The target was a nicotinamide-nucleotide amidohydrolase family protein from an Actinomycetota bacterium.

Target sequence: MTEPSVATALIDSLRQSGLKLAVAESLTGGQVAAAIVDVPGASDVFLGGVVAYATAAKTGMLGLSPALLESRGAVDADVAAEMARSCAERFATSCGVSKDRVLGLSSTGVAGPASQDGKPAGTVYVAACLGESIQVLDFHFEGDRNQVREQATQSALGLAVSLLRQL

Starting nanobody, numbered sequentially along the chain: QVQLAESGGGLVQPGGSLRLSCSASGGSFRIILMGWYRQAPGKQRELVASIIMTEFEITNYADSVKGRFTISRDNVEKRVYLEMNNLKPEDTAVYYCNAQRSLDHYWGQGTQVTVSS

Folding the sequences together gives this model.
């Protein structure tokens, strides 16, 4: 018998709690959503996601404040928090689900090799939002670009599972 | 208020091993991420290893310790461990336990690890 993946555990926990999931990704480029969709039955809980890769797309697609992005840059704890909150709200509205029942999950950071927004490669924030509760984790990953993105993906999924275990 | 207690530091010869332990109290049920940082004299504090506090092994290691150090957690007690093997003089530092509860970071007082002949 094999142990369930973190993505499988996430989907099972969401189903058992009557919750839905939406993701907002930057540096991970869709890897979080792909890991979720890899699980059979993901459609029971997964509403969808946005890859808001360019800084301007965070405003245009997710409604983040241009002033926040201008002052803090795209790689920032408050930006990650707002990405998670906004994607939960927007997918809840679009899919006709109460926003209090949608978990928003976000990732933003510097995959490298170059720095961005004054942050070195490997700087990553992941955030999860459910109702009024927002949790943000910060990381400094080592490794090449794809290793940073994979670690960010697993950490986002881990944050979501950890949050649900505490409900 | 979250409080962290470290133990297990000491003096060891190159190639030796140590096990650090850290326990959390005062609201540890909401801690999502725990880990170890270290600071050598004249250097900035750097990540050594971290682990998300779930049943999954979602861990992060500094490149300088990969393959030599292992972070783990105790499912019964709210503890994290750092198994340090094949220690080198450059591992000499004060090692700090860290915990994140959302945007709040909590730090232990640190434990000295010295690797010397």

All structures and binding effects described here were computed, not measured in a lab.

The first design combined Arg30Ile and Ile58Glu, and was predicted to bind far worse than the starting nanobody. In CDR1, Arg30 had only grazed target Gln166, while Ile58 in CDR2 had rested against target Val6 and Gln154. The variant could not be placed reliably, though putting a charge beside a nonpolar valine was a plausible problem.

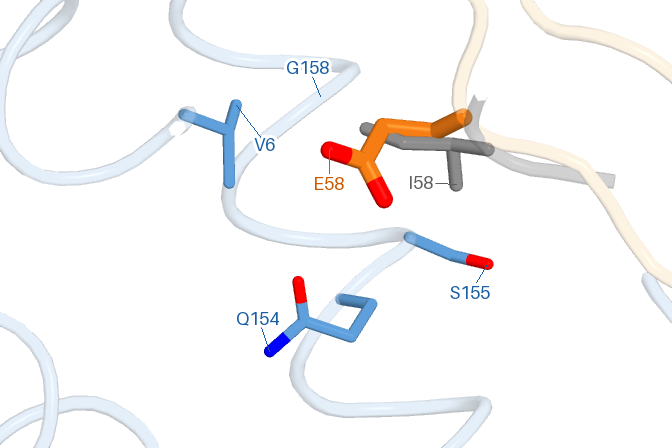
Ile58Glu near target Val6, Gln154, Ser155 and Gly158, with the old side chain gray, the new one orange and target residues blue. Throughout, dashed lines are the polar contacts of just the one model drawn; some don't hold up in repeat predictions, and the text doesn't count them.

Applied to the starting binder, Arg30Thr, Thr54Pro and Ile58Val were predicted to hurt binding. Thr30 settled against target Gln166, and Val58 kept target Val6 while trading Gln154 for Gly158. Pro54, however, lost the threonine's packing on target Val161 and Ser162. Loosening CDR2 from that helix may have outweighed the new contacts.

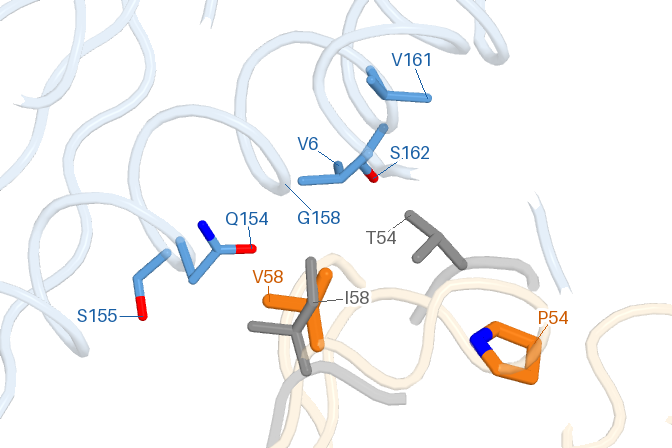
Ile58Val and Thr54Pro beside target Val6, Gln154, Gly158, Val161 and Ser162.

For Phe29Val with Arg30Glu, the computed verdict was beneficial, and this became the running best. Both original CDR1 residues had merely brushed target Gln166. Val29 made no lasting contact, and Glu30 only skimmed target Gln135 and Gln166, so the contacts did not explain the gain.

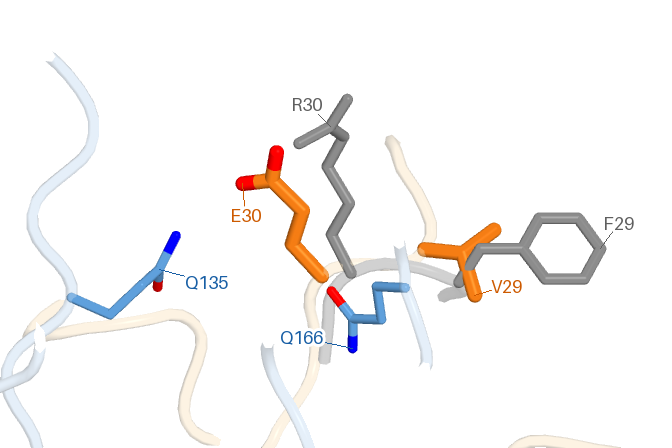
Arg30Glu and Phe29Val near target Gln135 and Gln166.

With Thr54Tyr, Phe56Tyr and Ile58Thr in place, the running best was expected to remain the better binder by far. Tyr54 moved from target Ser162 to Gln166, and Thr58 made only glancing contacts where isoleucine had packed on target Gln154. Tyr56 gave up target Ser5 and Val6, kept Ala9, reached Pro4 and hydrogen-bonded to Arg165. Meanwhile, binder Glu55 lost its salt bridge to that arginine. The new hydrogen bond was probably poor compensation for the lost ion pair and packing.

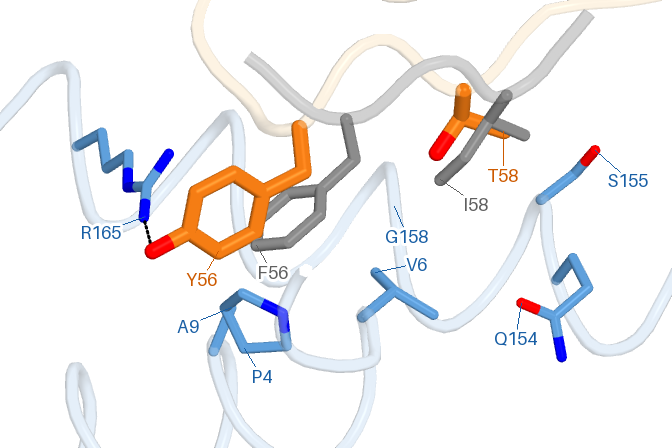
Phe56Tyr and Ile58Thr among target Pro4, Val6, Ala9, Gln154 and Arg165.

Together, Glu30Asp, Leu33Phe and Phe56Lys were predicted to be severely detrimental, and no dependable binding pose emerged. Glu30 had been peripheral, but Leu33 had sat against target Phe139, and Phe56 had covered target Ser5, Val6 and Ala9. Lysine likely suited that mostly nonpolar patch poorly, and a larger ring at 33 may have crowded the interface.

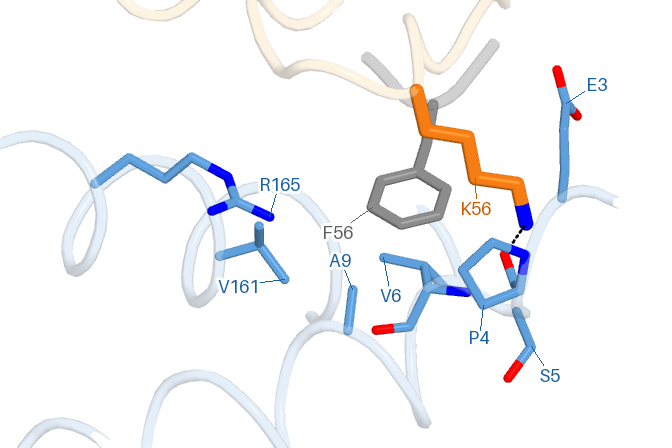
Phe56Lys near target Ser5, Val6, Ala9, Val161 and Arg165.

The next design carried Glu55Leu and Leu103Gln, and the modelled verdict was a large loss, with no trustworthy pose. Leucine could not reproduce the salt bridge between Glu55 and target Arg165. In CDR3, Leu103 had packed against target Ala77, Val136 and Asp138, with a backbone hydrogen bond to Val136. The design thus removed charge from a charged site and added polarity to a largely greasy one, and either could have been costly.

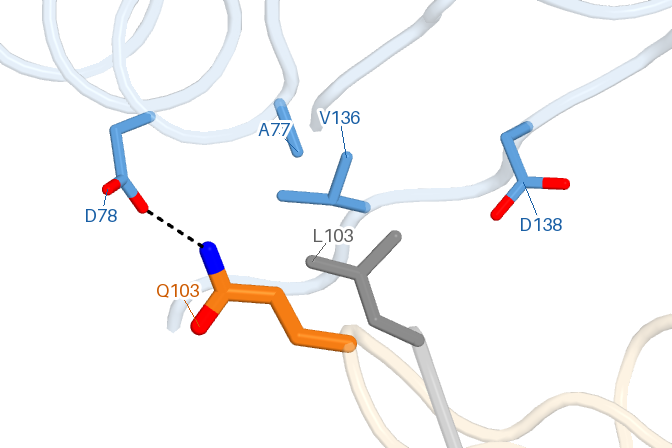
Leu103Gln near target Ala77, Val136 and Asp138.

Adding Leu33Met and Gln100Tyr left the running best far ahead in predicted binding. Met33 lost the leucine's contact with target Phe139. Tyr100 still lay against target Leu137, but lacked the glutamine's hydrogen bonds to the backbone and side chain of Asp138. Binder Ser102 and Leu103 also lost their hydrogen bonds to the backbone of target Val136, suggesting that CDR3 had slipped along or away from this strand.

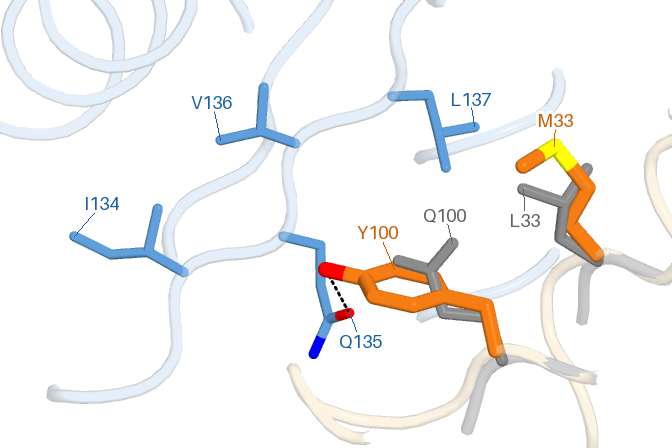
Gln100Tyr and Leu33Met near target Ile134 to Leu137, with the old binder laid onto the new pose.

Glu30Asp, Glu55Ile and His105Glu were together predicted to damage binding heavily, leaving the pose uncertain. Position 30 had little contact to lose, but Ile55 could not pair with target Arg165. His105 had hydrogen-bonded to target Asp138, so glutamate there risked repulsion between two acids.

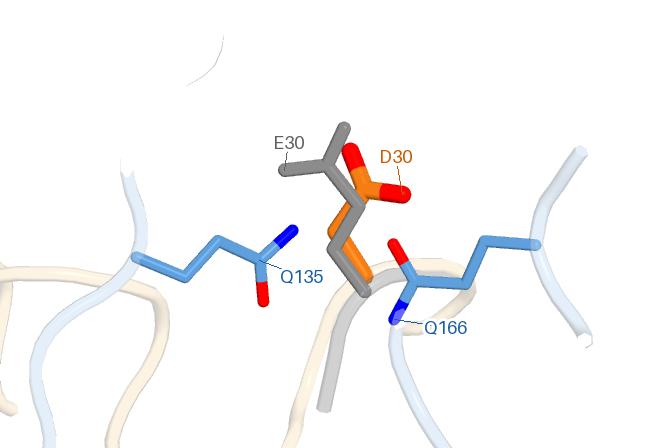
Glu30Asp near target Gln135 and Gln166.

The computed verdict on Ile32Leu with Gln100Arg was favorable, and both were carried forward. Leu32 stayed against target Gln135 but exchanged Leu137 and Leu159 for Ser162. Arg100 replaced the glutamine's hydrogen bonds to target Asp138 with a salt bridge. Nearby, binder Ile31 gained a backbone hydrogen bond to target Gln166, and binder Leu33 and Ile52 picked up target Leu137 and Phe139, respectively. These gains apparently outweighed the hydrogen bonds lost by binder Leu103 and His105, though neither mutation was tested alone.

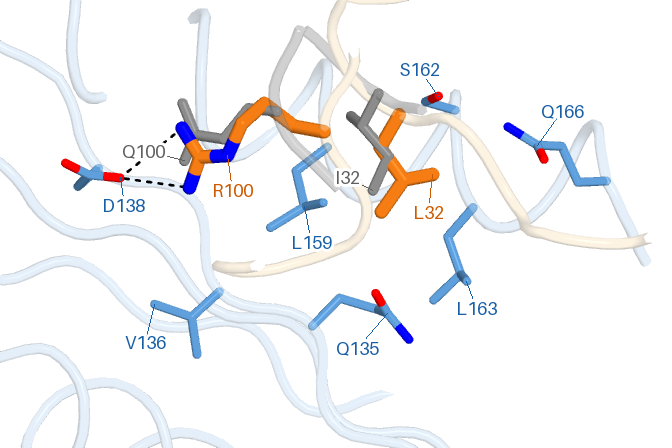
Ile32Leu and Gln100Arg with target Gln135, Asp138, Leu159 and Ser162.

With Glu30Ser and Arg100Gln, the new running best was expected to stay the stronger binder. Ser30 made a hydrogen bond to target Gln166, which glutamate had hardly reached. Gln100 recovered its earlier contacts with target Leu137 and Asp138 but gave up the salt bridge. That suggested the ion pair was worth more than the neutral hydrogen bonds, although the serine change clouded the comparison.

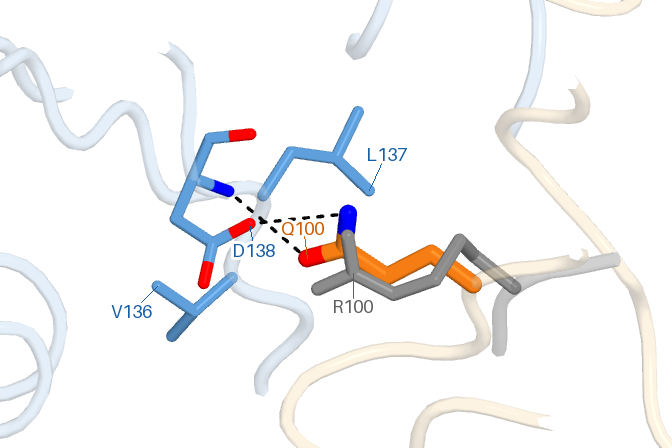
Arg100Gln beside target Val136, Leu137 and Asp138.

Ile52Asn and Met53Leu in CDR2 were predicted to be highly detrimental, and the binder had no well-defined placement. Ile52 had spanned target Phe139 on the strand and Ser155 and Gly158 on the helix, a surface likely ill suited to a polar amide. Met53 had hydrogen-bonded to target Ser162 through its backbone, which leucine could in principle have preserved.

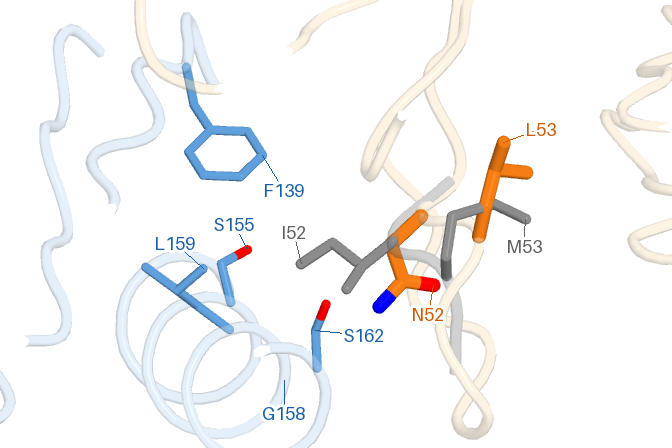
Ile52Asn and Met53Leu near target Phe139, Ser155, Gly158 and Ser162.

For Ile31Arg with Ser102Pro, the prediction was a steep decline, again without a reliable pose. Ile31 had bonded to target Gln166 through its backbone. Ser102 had packed and made a backbone hydrogen bond with target Gln135, and had also bonded to the backbone of Val136. Proline has neither a backbone NH nor a hydroxyl, so it may have broken that arrangement.

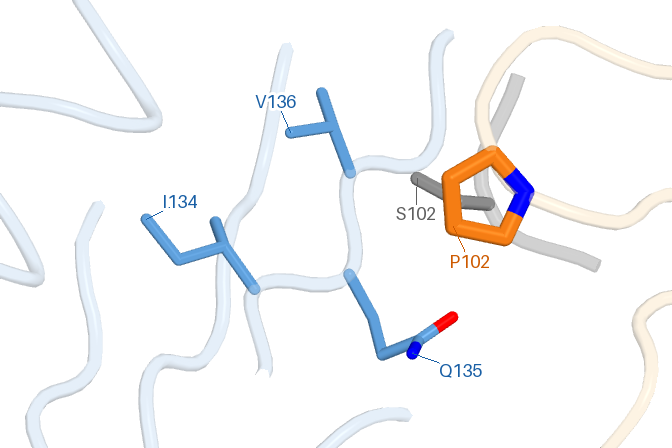
Ser102Pro near target Ile134, Gln135 and Val136, with the variant laid onto the earlier design's pose.

Introducing Ile31Leu, Leu32Lys and Arg100Lys left the running best far superior as a predicted binder, and the variant found no convincing pose. Leu31 could in principle have kept the backbone bond to target Gln166, but Lys32 put a charge where leucine had nestled between target Gln135 and Ser162. Lys100 remained positive, yet lacked the arginine's reach and forked head for pairing with target Asp138. Either lysine might have been responsible.

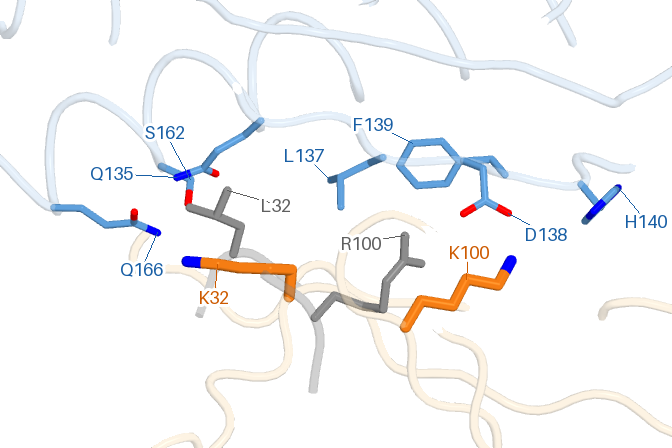
Leu32Lys and Arg100Lys near target Gln135, Leu137, Asp138 and Ser162.

Applied together, Glu30Pro, Arg101Asn and Asp104Arg were predicted to benefit binding, giving a new running best. Pro30 packed against target Gln166, and Asn101 hydrogen-bonded to target Gln135, where both predecessors had made only faint contact. Position 104 had no stable contact before or after. Binder Leu32 and Arg100 also gained target Leu137, and binder Thr54 gained target Gly158, consistent with a snugger overall fit.

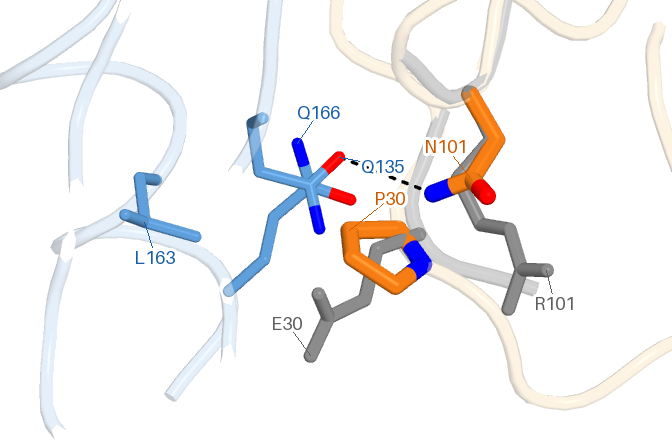
Glu30Pro and Arg101Asn beside target Gln135, Leu163 and Gln166.

The modelled verdict on Ile58Val with Ser102Leu was strongly detrimental. Val58 shifted from target Gln154 to Phe139 and Ser155. Leu102 kept its backbone bond to target Gln135 and reached Leu163 and Gln166, but lost the serine's hydrogen bond to Val136. Binder Ile31 lost its bond to target Gln166, and binder Leu32 left target Leu137 and Leu163. Despite new contacts elsewhere, the bulkier leucine may have pushed CDR1 out of place.

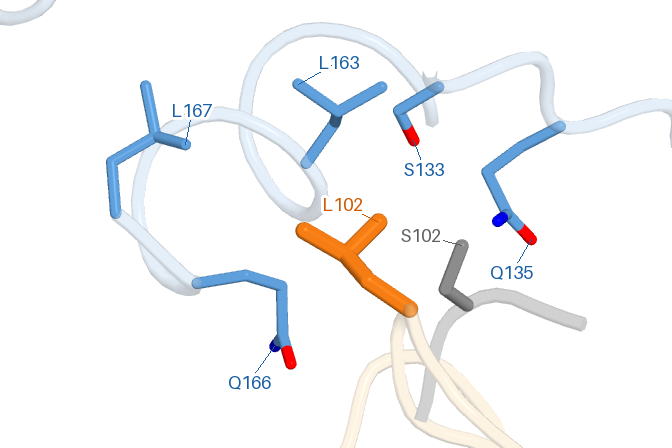
Ser102Leu near target Gln135, Leu163 and Gln166, with the old binder laid onto the new pose.

The best design overall carried Phe29Val, Arg30Pro, Ile32Leu, Gln100Arg, Arg101Asn and Asp104Arg. It was predicted to bind far better than the starting nanobody, with a confidently modelled interface.

Final sequence: QVQLAESGGGLVQPGGSLRLSCSASGGSVPILLMGWYRQAPGKQRELVASIIMTEFEITNYADSVKGRFTISRDNVEKRVYLEMNNLKPEDTAVYYCNARNSLRHYWGQGTQVTVSS

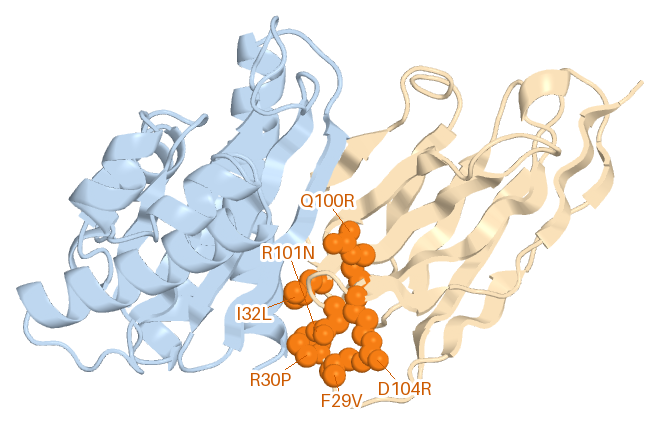
The final complex, with the target pale blue, the binder pale orange and side chains that differ from the start shown as orange spheres.

The predictions favored nonpolar binder residues over the target's strand and helix surfaces: Leu32 against Leu137, Leu159 and Leu163, Leu33 and Ile52 against Phe139, Phe56 over Pro4 to Ala9, Ile58 against Gln154, and Leu103 against Ala77 and Val136. Around that packing, they favored salt bridges from binder Glu55 to target Arg165 and from binder Arg100 to target Asp138. Small polar residues, Asn101 and Ser102, suited hydrogen bonding to target Gln135 and Val136. Along the target helix, Pro30 and Thr54 supplied compact packing, while the backbones of binder Ile31 and Met53 bonded to Gln166 and Ser162.

The predictions disfavored designs that put charged or polar groups at the nonpolar binder positions, replaced either salt-bridging residue, shortened Ile58, or placed proline or bulk at 54 or 102. Since every design changed several residues, these preferences rested on combinations, with no single mutation's effect isolated.